A nanobody against a RidA family protein

An arginine projecting from a helix marked this site on a RidA family protein from an unclassified Micromonospora. The starting nanobody met it with an aspartate and two aromatic rings. Every structure and outcome described here was computed, and nothing was measured.

Target sequence: MTITRANPEGLHSTPGYHHVTVVPAGRTAHLAGQCPLDADGTLVGADDVDAQVDQIARNALAALRSVGAGPEHVVRTVIYVVSTDQAVLAQVWRRLLASPLAAAFTTASTLLGVAQLGFTGQLVEVDVTAALPEVP

Starting nanobody: QVQLQESGGGLVQAGGSLRLSCAASGSTFNVYYRGWYRQAPGKEREQVAGIFKDGYTIYADSVKGRFTISRDNDTVYLQMNSLKPEDTAVYYCAAKSRRTDSSGGVITYWGQGTQVTVSS

Predicted structure:
Amino acid sequence: MTITRANPEGLHSTPGYHHVTVVPAGRTAHLAGQCPLDADGTLVGADDVDAQVDQIARNALAALRSVGAGPEHVVRTVIYVVSTDQAVLAQVWRRLLASPLAAAFTTASTLLGVAQLGFTGQLVEVDVTAALPEVP
Amino acid sequence: QVQLQESGGGLVQAGGSLRLSCAASGSTFNVYYRGWYRQAPGKEREQVAGIFKDGYTIYADSVKGRFTISRDNDTVYLQMNSLKPEDTAVYYCAAKSRRTDSSGGVITYWGQGTQVTVSS
């Protein structure tokens, strides 16, 4: 049984995500919201949304690797951006699609502008859920 | 199913310019992103610039204002101006394509690389 991703007839074209992701029975990894902090908890990329996205991608990949998963196992994302400007939201989305985490954003995904996030100076956060590969 | 070929690398004095080209062949319909990456000795490969199918461009901070990415059909160019010794690296082009099977994933294709050397 494998993860499948589909865009059913009658729904709008998407910029890379799929409307529906179907996950077989099995183990699921729920990542905490990934923030643009380094291992010491220091913000990477103050006032630099692109640098923050890059750090989040590194952090998410590390978290996925810790449970034997990769971006292709991601089945749900939510992307939070501190901005009222849709151009900044699109900038974040495109940066993620160009990153090593790109395969994660073919799945069911939601992109939001928000007023604030939890860490001082934080501009981006990404929630990730993965369906774990079967144990051999 | 996508083959990428870089050209245009070489030796140049600091302050000079080079133009890299990346020709794509094969099944390019599902390619949504073309990018340039570079790797200096002892360093990890890093993103330099990229261009999306609709023409939207992105750049690393270290090259903004000096490098320009562009596309003409299946060929992507990187115009590198005001080159610095720290730009010395092997430059790779890449293409990210969406899979068409039910997995719905992404495949990244890589070129073989072209050396750029900037002397002081």
């Amino acid at each position: 049984m494998t993860i499948t991703r589909a865009n059913p007839e009658g729904l709008h074209s998407t910029p890379g995500y799929h409307h529906v992701t179907v996950v077989p029975a099995g183990r699921t990894a729920h990542l905490a919201g990934q923030c643009p902090l380094d291992a010491d908890g220091t913000l990477v990329g103050a006032d630099d949304v692109d640098a923050q996205v890059d750090q989040i991608a590194r952090n998410a990949l590390a978290a996925l690797r810790s449970v034997g998963a990769g971006p292709e196992h991601v089945v749900r994302t939510v992307i939070y951006v501190v901005s009222t400007d849709q151009a900044v939201l699109a900038q974040v989305w495109r940066r993620l699609l160009a990153s090593p985490l790109a395969a994660a954003f073919t799945t069911a995904s939601t992109l939001l502008g928000v007023a604030q996030l939890g860490f001082t100076g934080q501009l981006v956060e990404v929630d990730v859920t993965a369906a774990l590969p079967e144990v051999p | 199913q996508v083959q990428l070929q870089e050209s245009g690398g070489g030796l140049v004095q600091a302050g000079g310019s080079l133009r890299l080209s990346c020709a794509a062949s094969g099944s390019t319909f599902n390619v949504y992103y073309r990018g340039w990456y570079r790797q200096a000795p002892g360093k990890e490969r890093e993103q330099v610039a990229g261009i999306f199918k609709d023409g939207y461009t992105i750049y690393a901070d270290s090259v903004k204002g000096r490098f320009t990415i562009s596309r003409d059909n299946d060929t992507v160019y990187l115009q590198m101006n005001s080159l610095k010794p720290e730009d010395t690296a092997v430059y790779y082009c890449a293409a990210k394509s969406r899979r068409t099977d039910s997995s719905g994933g992404v495949i990244t294709y890589w070129g073989q690389g072209t050396q750029v050397t900037v002397s002081s």

Numbering runs sequentially along each chain and follows no antibody scheme. The arginine, target Arg94, formed a salt bridge with binder Asp54 and lay against Phe52 and Tyr56, all in CDR2. CDR1 covered target Leu97 and Ala98, while CDR3 reached target Ala102, Ala103, Thr106 and the strand carrying Arg5. Each variant was compared with the parent sequence, the best design up to that point.

1. Valine 106 in CDR3, which rested against target Ala103, was changed to isoleucine. The swap was predicted to improve binding and was kept. Isoleucine retained that contact and also reached target Ala102 and Thr106, so its extra carbon probably helped cover this patch of small side chains.

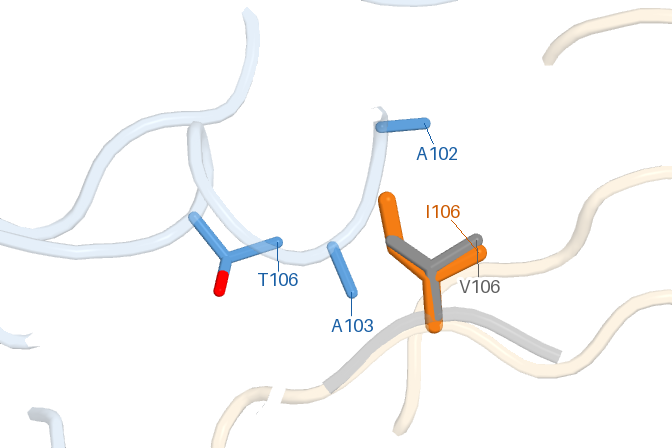
Binder valine 106 to isoleucine, with the old side chain gray, the new one orange, and target Ala102, Ala103 and Thr106 blue. These views use one predicted model apiece and draw its polar contacts as dashes; the text follows the consensus of the predictions, so the two can differ.

2. Tyrosine 32 to phenylalanine removed the hydroxyl from a CDR1 residue that leaned on target Leu97 and hydrogen-bonded to its backbone. Predicted binding was weaker, and tyrosine stayed. The new ring only grazed Leu97. Binder Lys96 moved against that leucine, but packing alone apparently did not replace the hydrogen bond.

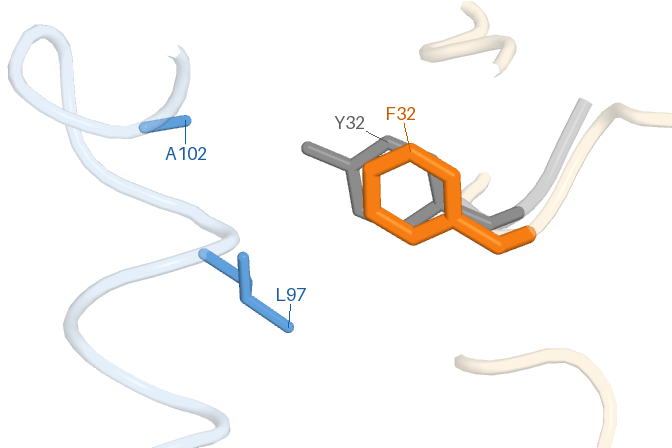
Binder tyrosine 32 to phenylalanine, beside target Leu97 and Ala102.

3. This variant combined tyrosine 32 to arginine, tyrosine 33 to leucine and glycine 104 to aspartate. The tyrosines had contacted target Leu97 and Ala98, respectively, and the glycine backbone had bonded to target Thr106. The combination was predicted to impair binding severely and was dropped. The nanobody could not be placed reliably, leaving the share of each swap unknown.

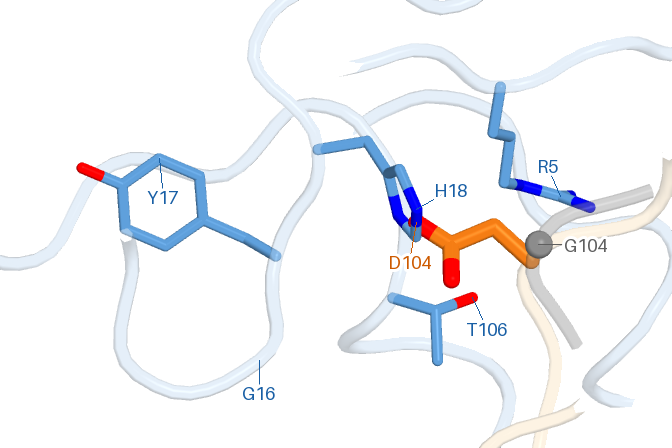
Binder glycine 104 to aspartate, overlaid on the parent pose near target Arg5, His18 and Thr106.

4. Tyrosine 33 to phenylalanine came with arginine 34 to methionine and arginine 98 to tyrosine. Binder Tyr33 had lain on target Ala98, Arg34 had no lasting contact, and Arg98 in CDR3 had skimmed target Pro15, Gly16 and Leu97. Predicted binding was stronger, and this became the parent sequence. Phe33 kept its contact and Met34 made no stable one, while binder Tyr37 lost its hydrogen bond to the target Ala98 backbone. The new Tyr98 settled against target Gly16 and Thr106. A flat ring suits the exposed backbone at a glycine, though the three swaps were not separated here.

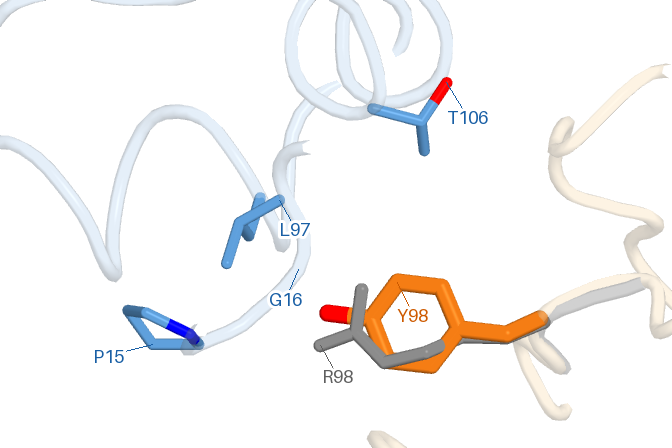
Binder arginine 98 to tyrosine, with target Pro15, Gly16, Leu97 and Thr106.

5. Tyrosine 32 to arginine, phenylalanine 33 to tyrosine and tyrosine 98 to threonine altered the rings touching target Leu97, Ala98, Gly16 and Thr106. Together they were predicted to be very harmful, and none was kept. No dependable binding geometry emerged. Since tyrosine had already served at position 33, the two lost rings seemed the likelier cause.

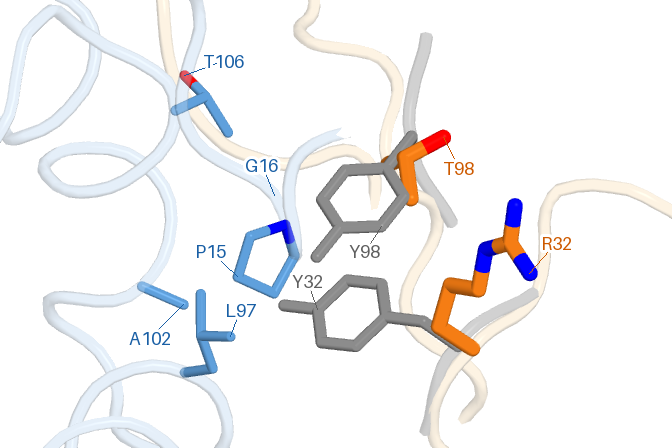
Binder tyrosine 98 to threonine and tyrosine 32 to arginine, overlaid on the parent pose near target Gly16, Leu97 and Thr106.

6. Tyrosine 98 to glutamine changed only the residue lying across target Gly16 and Thr106. This was predicted to impair binding, so the parent sequence stood. Glutamine made a hydrogen bond to the Gly16 backbone, which was apparently worth less than the broad surface of the ring.

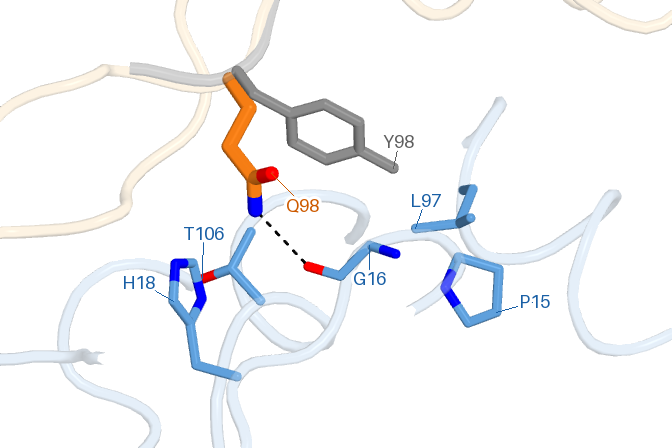
Binder tyrosine 98 to glutamine, near target Pro15, Gly16, His18 and Thr106.

7. In CDR2, phenylalanine 52 to asparagine was joined by isoleucine 58 to glutamate and tyrosine 59 to histidine. Phe52 had spanned target Arg94, Leu97 and Ala98; the other two had brushed target Arg95, and Ile58 also Ala98. Predicted binding was far weaker, and the variant was discarded. Its placement was too uncertain to read, but a small polar amide would plausibly cover that helix poorly.

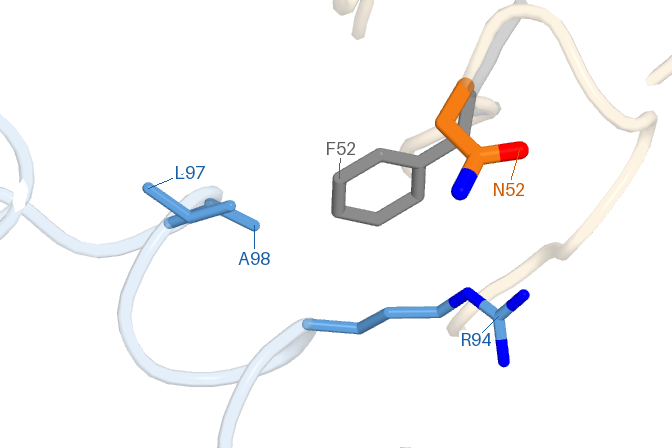
Binder phenylalanine 52 to asparagine, superimposed on the parent pose with target Arg94, Leu97 and Ala98.

8. Phenylalanine 52 to leucine, tyrosine 98 to leucine and isoleucine 106 to threonine changed the side chains on the target's Arg94 helix, at its Gly16 and around its Ala103, respectively. The set was predicted to impair binding greatly and was not retained. There was no trustworthy arrangement to inspect; shrinking three packing residues at once may have removed too much contact surface.

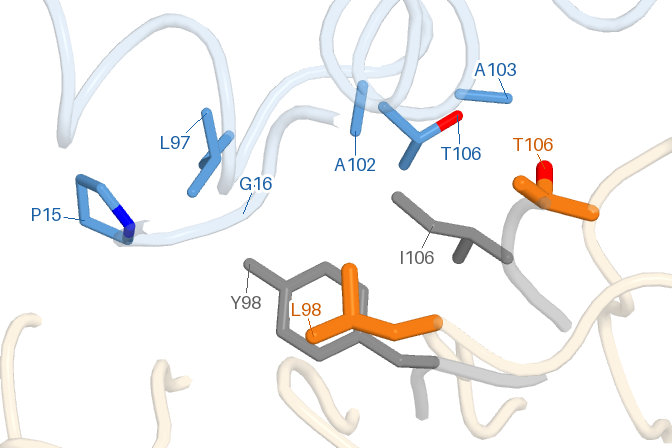
Binder tyrosine 98 to leucine and isoleucine 106 to threonine, with target Gly16, Ala102, Ala103 and Thr106.

9. Tyrosine 56 to arginine, tyrosine 59 to phenylalanine and isoleucine 106 to leucine were made together. Tyr56 had flanked target Arg94, Tyr59 had grazed target Arg95, and Ile106 had covered target Ala102, Ala103 and Thr106. Much weaker predicted binding left the parent sequence in place. The complex was poorly defined, so repulsion between the new arginine and target Arg94 remained only a possibility.

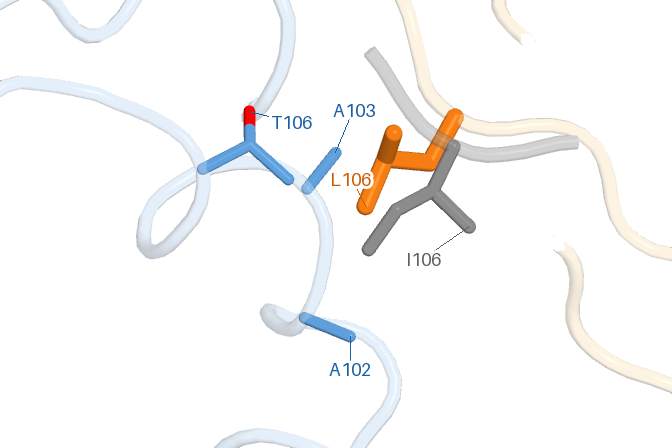
Binder isoleucine 106 to leucine, overlaid on the parent pose beside target Ala102, Ala103 and Thr106.

10. Tyrosine 32 to histidine, tyrosine 56 to methionine and isoleucine 106 to histidine involved all three CDRs, at their contacts with target Leu97, Arg94 and the Ala103 patch. This variant was predicted to be very harmful and was set aside. It had no reliable orientation on the target, perhaps because three separate footholds were disturbed together.

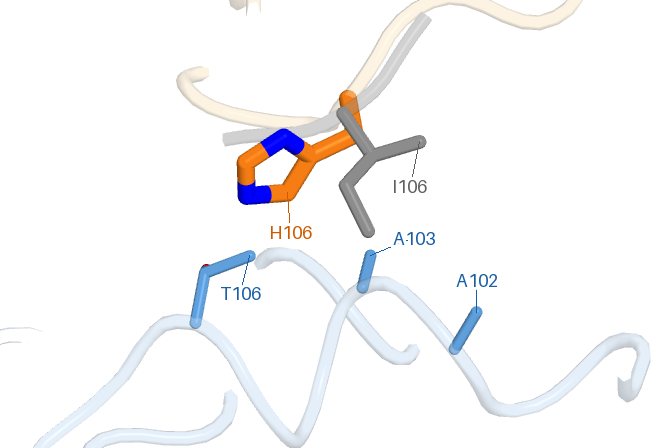
Binder isoleucine 106 to histidine, superimposed on the parent pose with target Ala102, Ala103 and Thr106.

11. Tyrosine 98 to lysine put a flexible, charged chain where the ring had met target Gly16 and Thr106. The swap was predicted to be harmful, and tyrosine remained. Lysine made only glancing contact with Gly16, much like the original arginine. Taken with the glutamine result, this suggested a preference for a ring over a long polar chain.

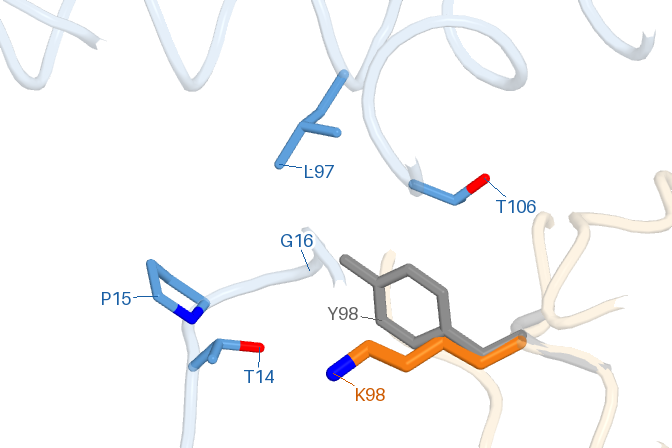
Binder tyrosine 98 to lysine, near target Thr14, Pro15, Gly16 and Thr106.

12. Tyrosine 59 to lysine accompanied serine 103 to threonine and glycine 104 to leucine. Tyr59 had lightly touched target Arg95, while the backbones of Ser103 and Gly104 had bonded to target Arg5 and Thr106, respectively. Predicted binding was weaker, and the swaps were dropped. Lys59 stayed marginal and Leu104 lay against Arg5, but both hydrogen bonds disappeared, as did the one from binder Ser102 to the Arg5 backbone. A branched residue next to a replaced glycine may have reshaped the loop.

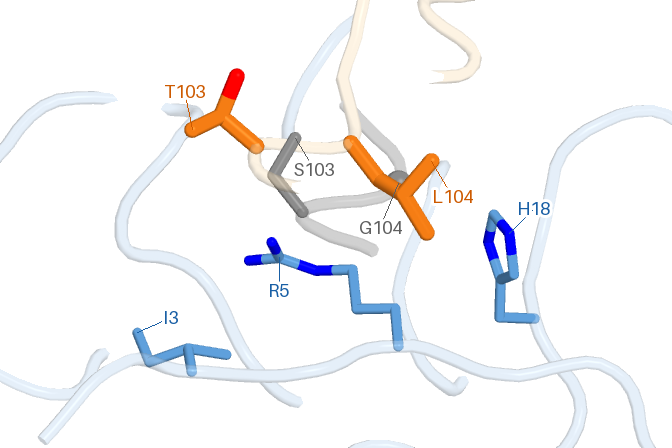
Binder glycine 104 to leucine and serine 103 to threonine, with target Ile3, Arg5 and His18.

13. Phenylalanine 29 to serine, serine 103 to methionine and threonine 108 to valine came next. Of the old residues, only Ser103 had consistently contacted the target, through its backbone bond to Arg5. The combination was predicted to be helpful and became the parent sequence. Met103 preserved that bond, and the other two still made no stable contact. Binder Lys96 traded packing against target Ala98 for hydrogen bonds to the backbones of target Ala98 and Ser99, and the bond to target Thr106 passed from binder Gly104 to Gly105. The gain may have come from CDR3 settling differently, but it could not be assigned to one swap.

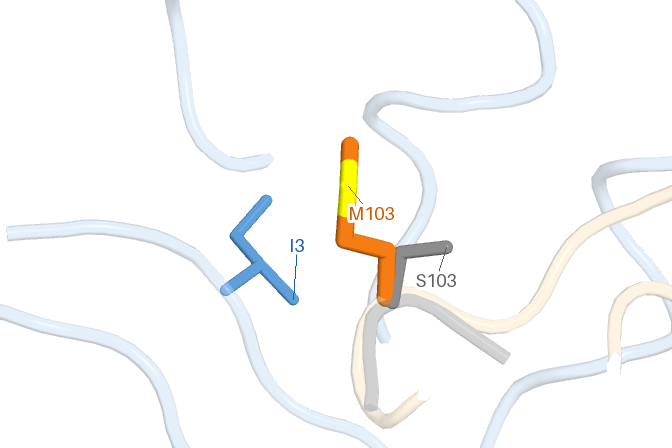
Binder serine 103 to methionine, beside target Ile3.

14. Tyrosine 32 to phenylalanine was repeated in this new background, where the tyrosine still lay on target Leu97 and bonded to its backbone. The swap was predicted to be harmless but brought no clear gain, so it was not adopted. Phenylalanine stayed against Leu97, and binder Lys96 now bonded to that backbone, probably compensating for the hydroxyl as it had not in variant 2.

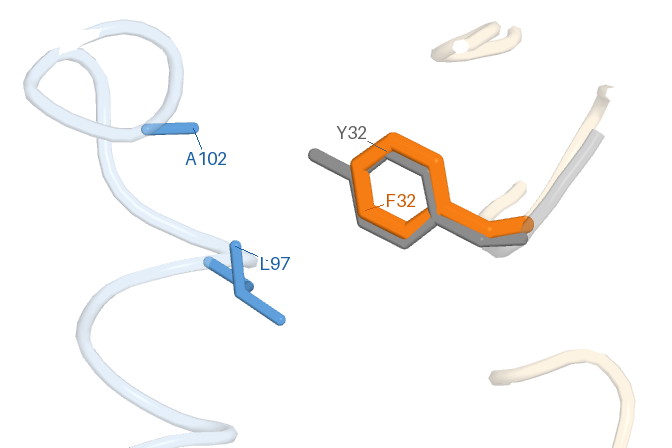
Binder tyrosine 32 to phenylalanine, with target Leu97 and Ala102.

15. Phenylalanine 33 to tryptophan enlarged the ring resting on target Ala98. It was predicted to impair binding, and phenylalanine was retained. Tryptophan scarcely reached the alanine, suggesting that the double ring fitted poorly where both tyrosine and phenylalanine had made contact.

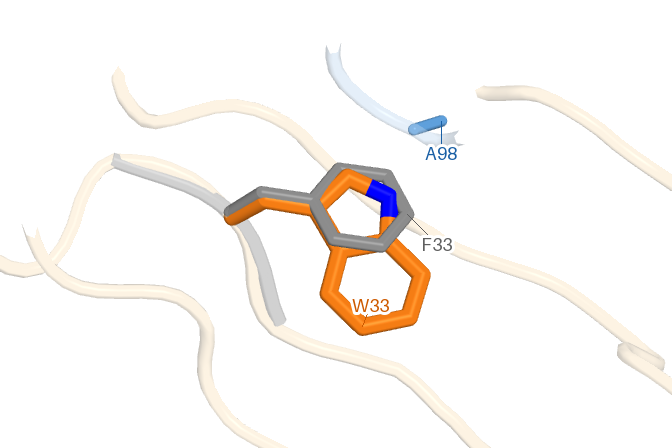
Binder phenylalanine 33 to tryptophan, next to target Ala98.

16. Tyrosine 32 to glutamate, lysine 96 to serine and serine 102 to glutamine each replaced a residue bonded to the target backbone: the first at Leu97, the second at Ala98 and Ser99, and the third at Arg5. Predicted binding was far weaker, and the parent sequence was unchanged. No credible complex was obtained. Glutamate would not normally donate a hydrogen bond as tyrosine can, and serine lacks lysine's reach, so either could have contributed.

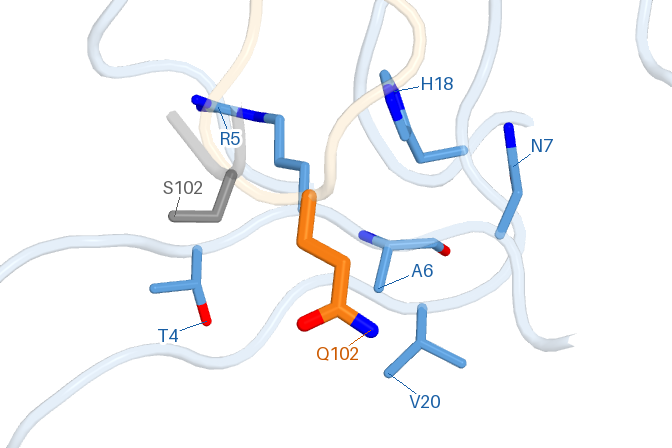
Binder serine 102 to glutamine, overlaid on the parent pose near target Thr4, Arg5, Ala6 and His18.

The best design was variant 13, which carried forward the swaps of variants 1 and 4. Its interface was modelled with confidence, and its predicted binding was far stronger than that of the starting nanobody.

Final nanobody: QVQLQESGGGLVQAGGSLRLSCAASGSTSNVYFMGWYRQAPGKEREQVAGIFKDGYTIYADSVKGRFTISRDNDTVYLQMNSLKPEDTAVYYCAAKSYRTDSMGGIIVYWGQGTQVTVSS

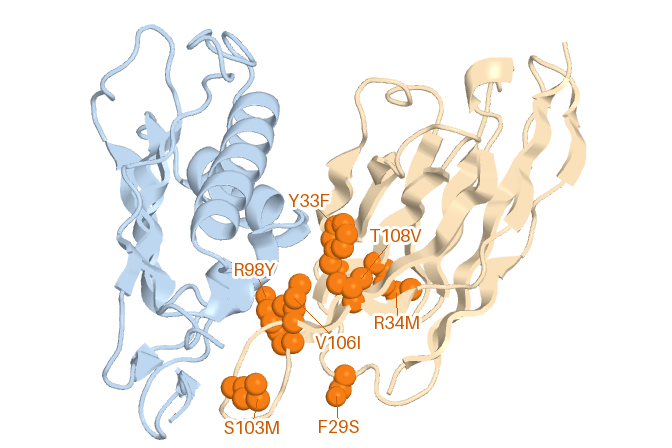
The final complex, with the target pale blue, the binder pale orange and the side chains that differ from the start as orange spheres.

Along the target helix bearing Arg94, Leu97 and Ala98, the predictions favored single aromatic rings at binder positions 32, 33, 52 and 56, with Asp54 pairing with the arginine. Positions 52 and 56 were changed only in combinations, and Asp54 never, so their requirements were less certain. The target backbone there was best served by hydrogen-bond donors such as binder Tyr32 and Lys96, and the tyrosine hydroxyl appeared dispensable only when the lysine took over its bond.

In CDR3, the predictions favored tyrosine at 98 against target Gly16 and Thr106, and isoleucine at 106 over target Ala102 and Ala103. Binder residues 102 to 105 held target Arg5 and Thr106 through their backbone, which accommodated serine or methionine at 103 with the glycines intact. The changes to avoid, as modelled, were flexible polar chains at binder position 98, tryptophan at 33, and combinations that replaced Gly104 or stripped away several packing side chains at once.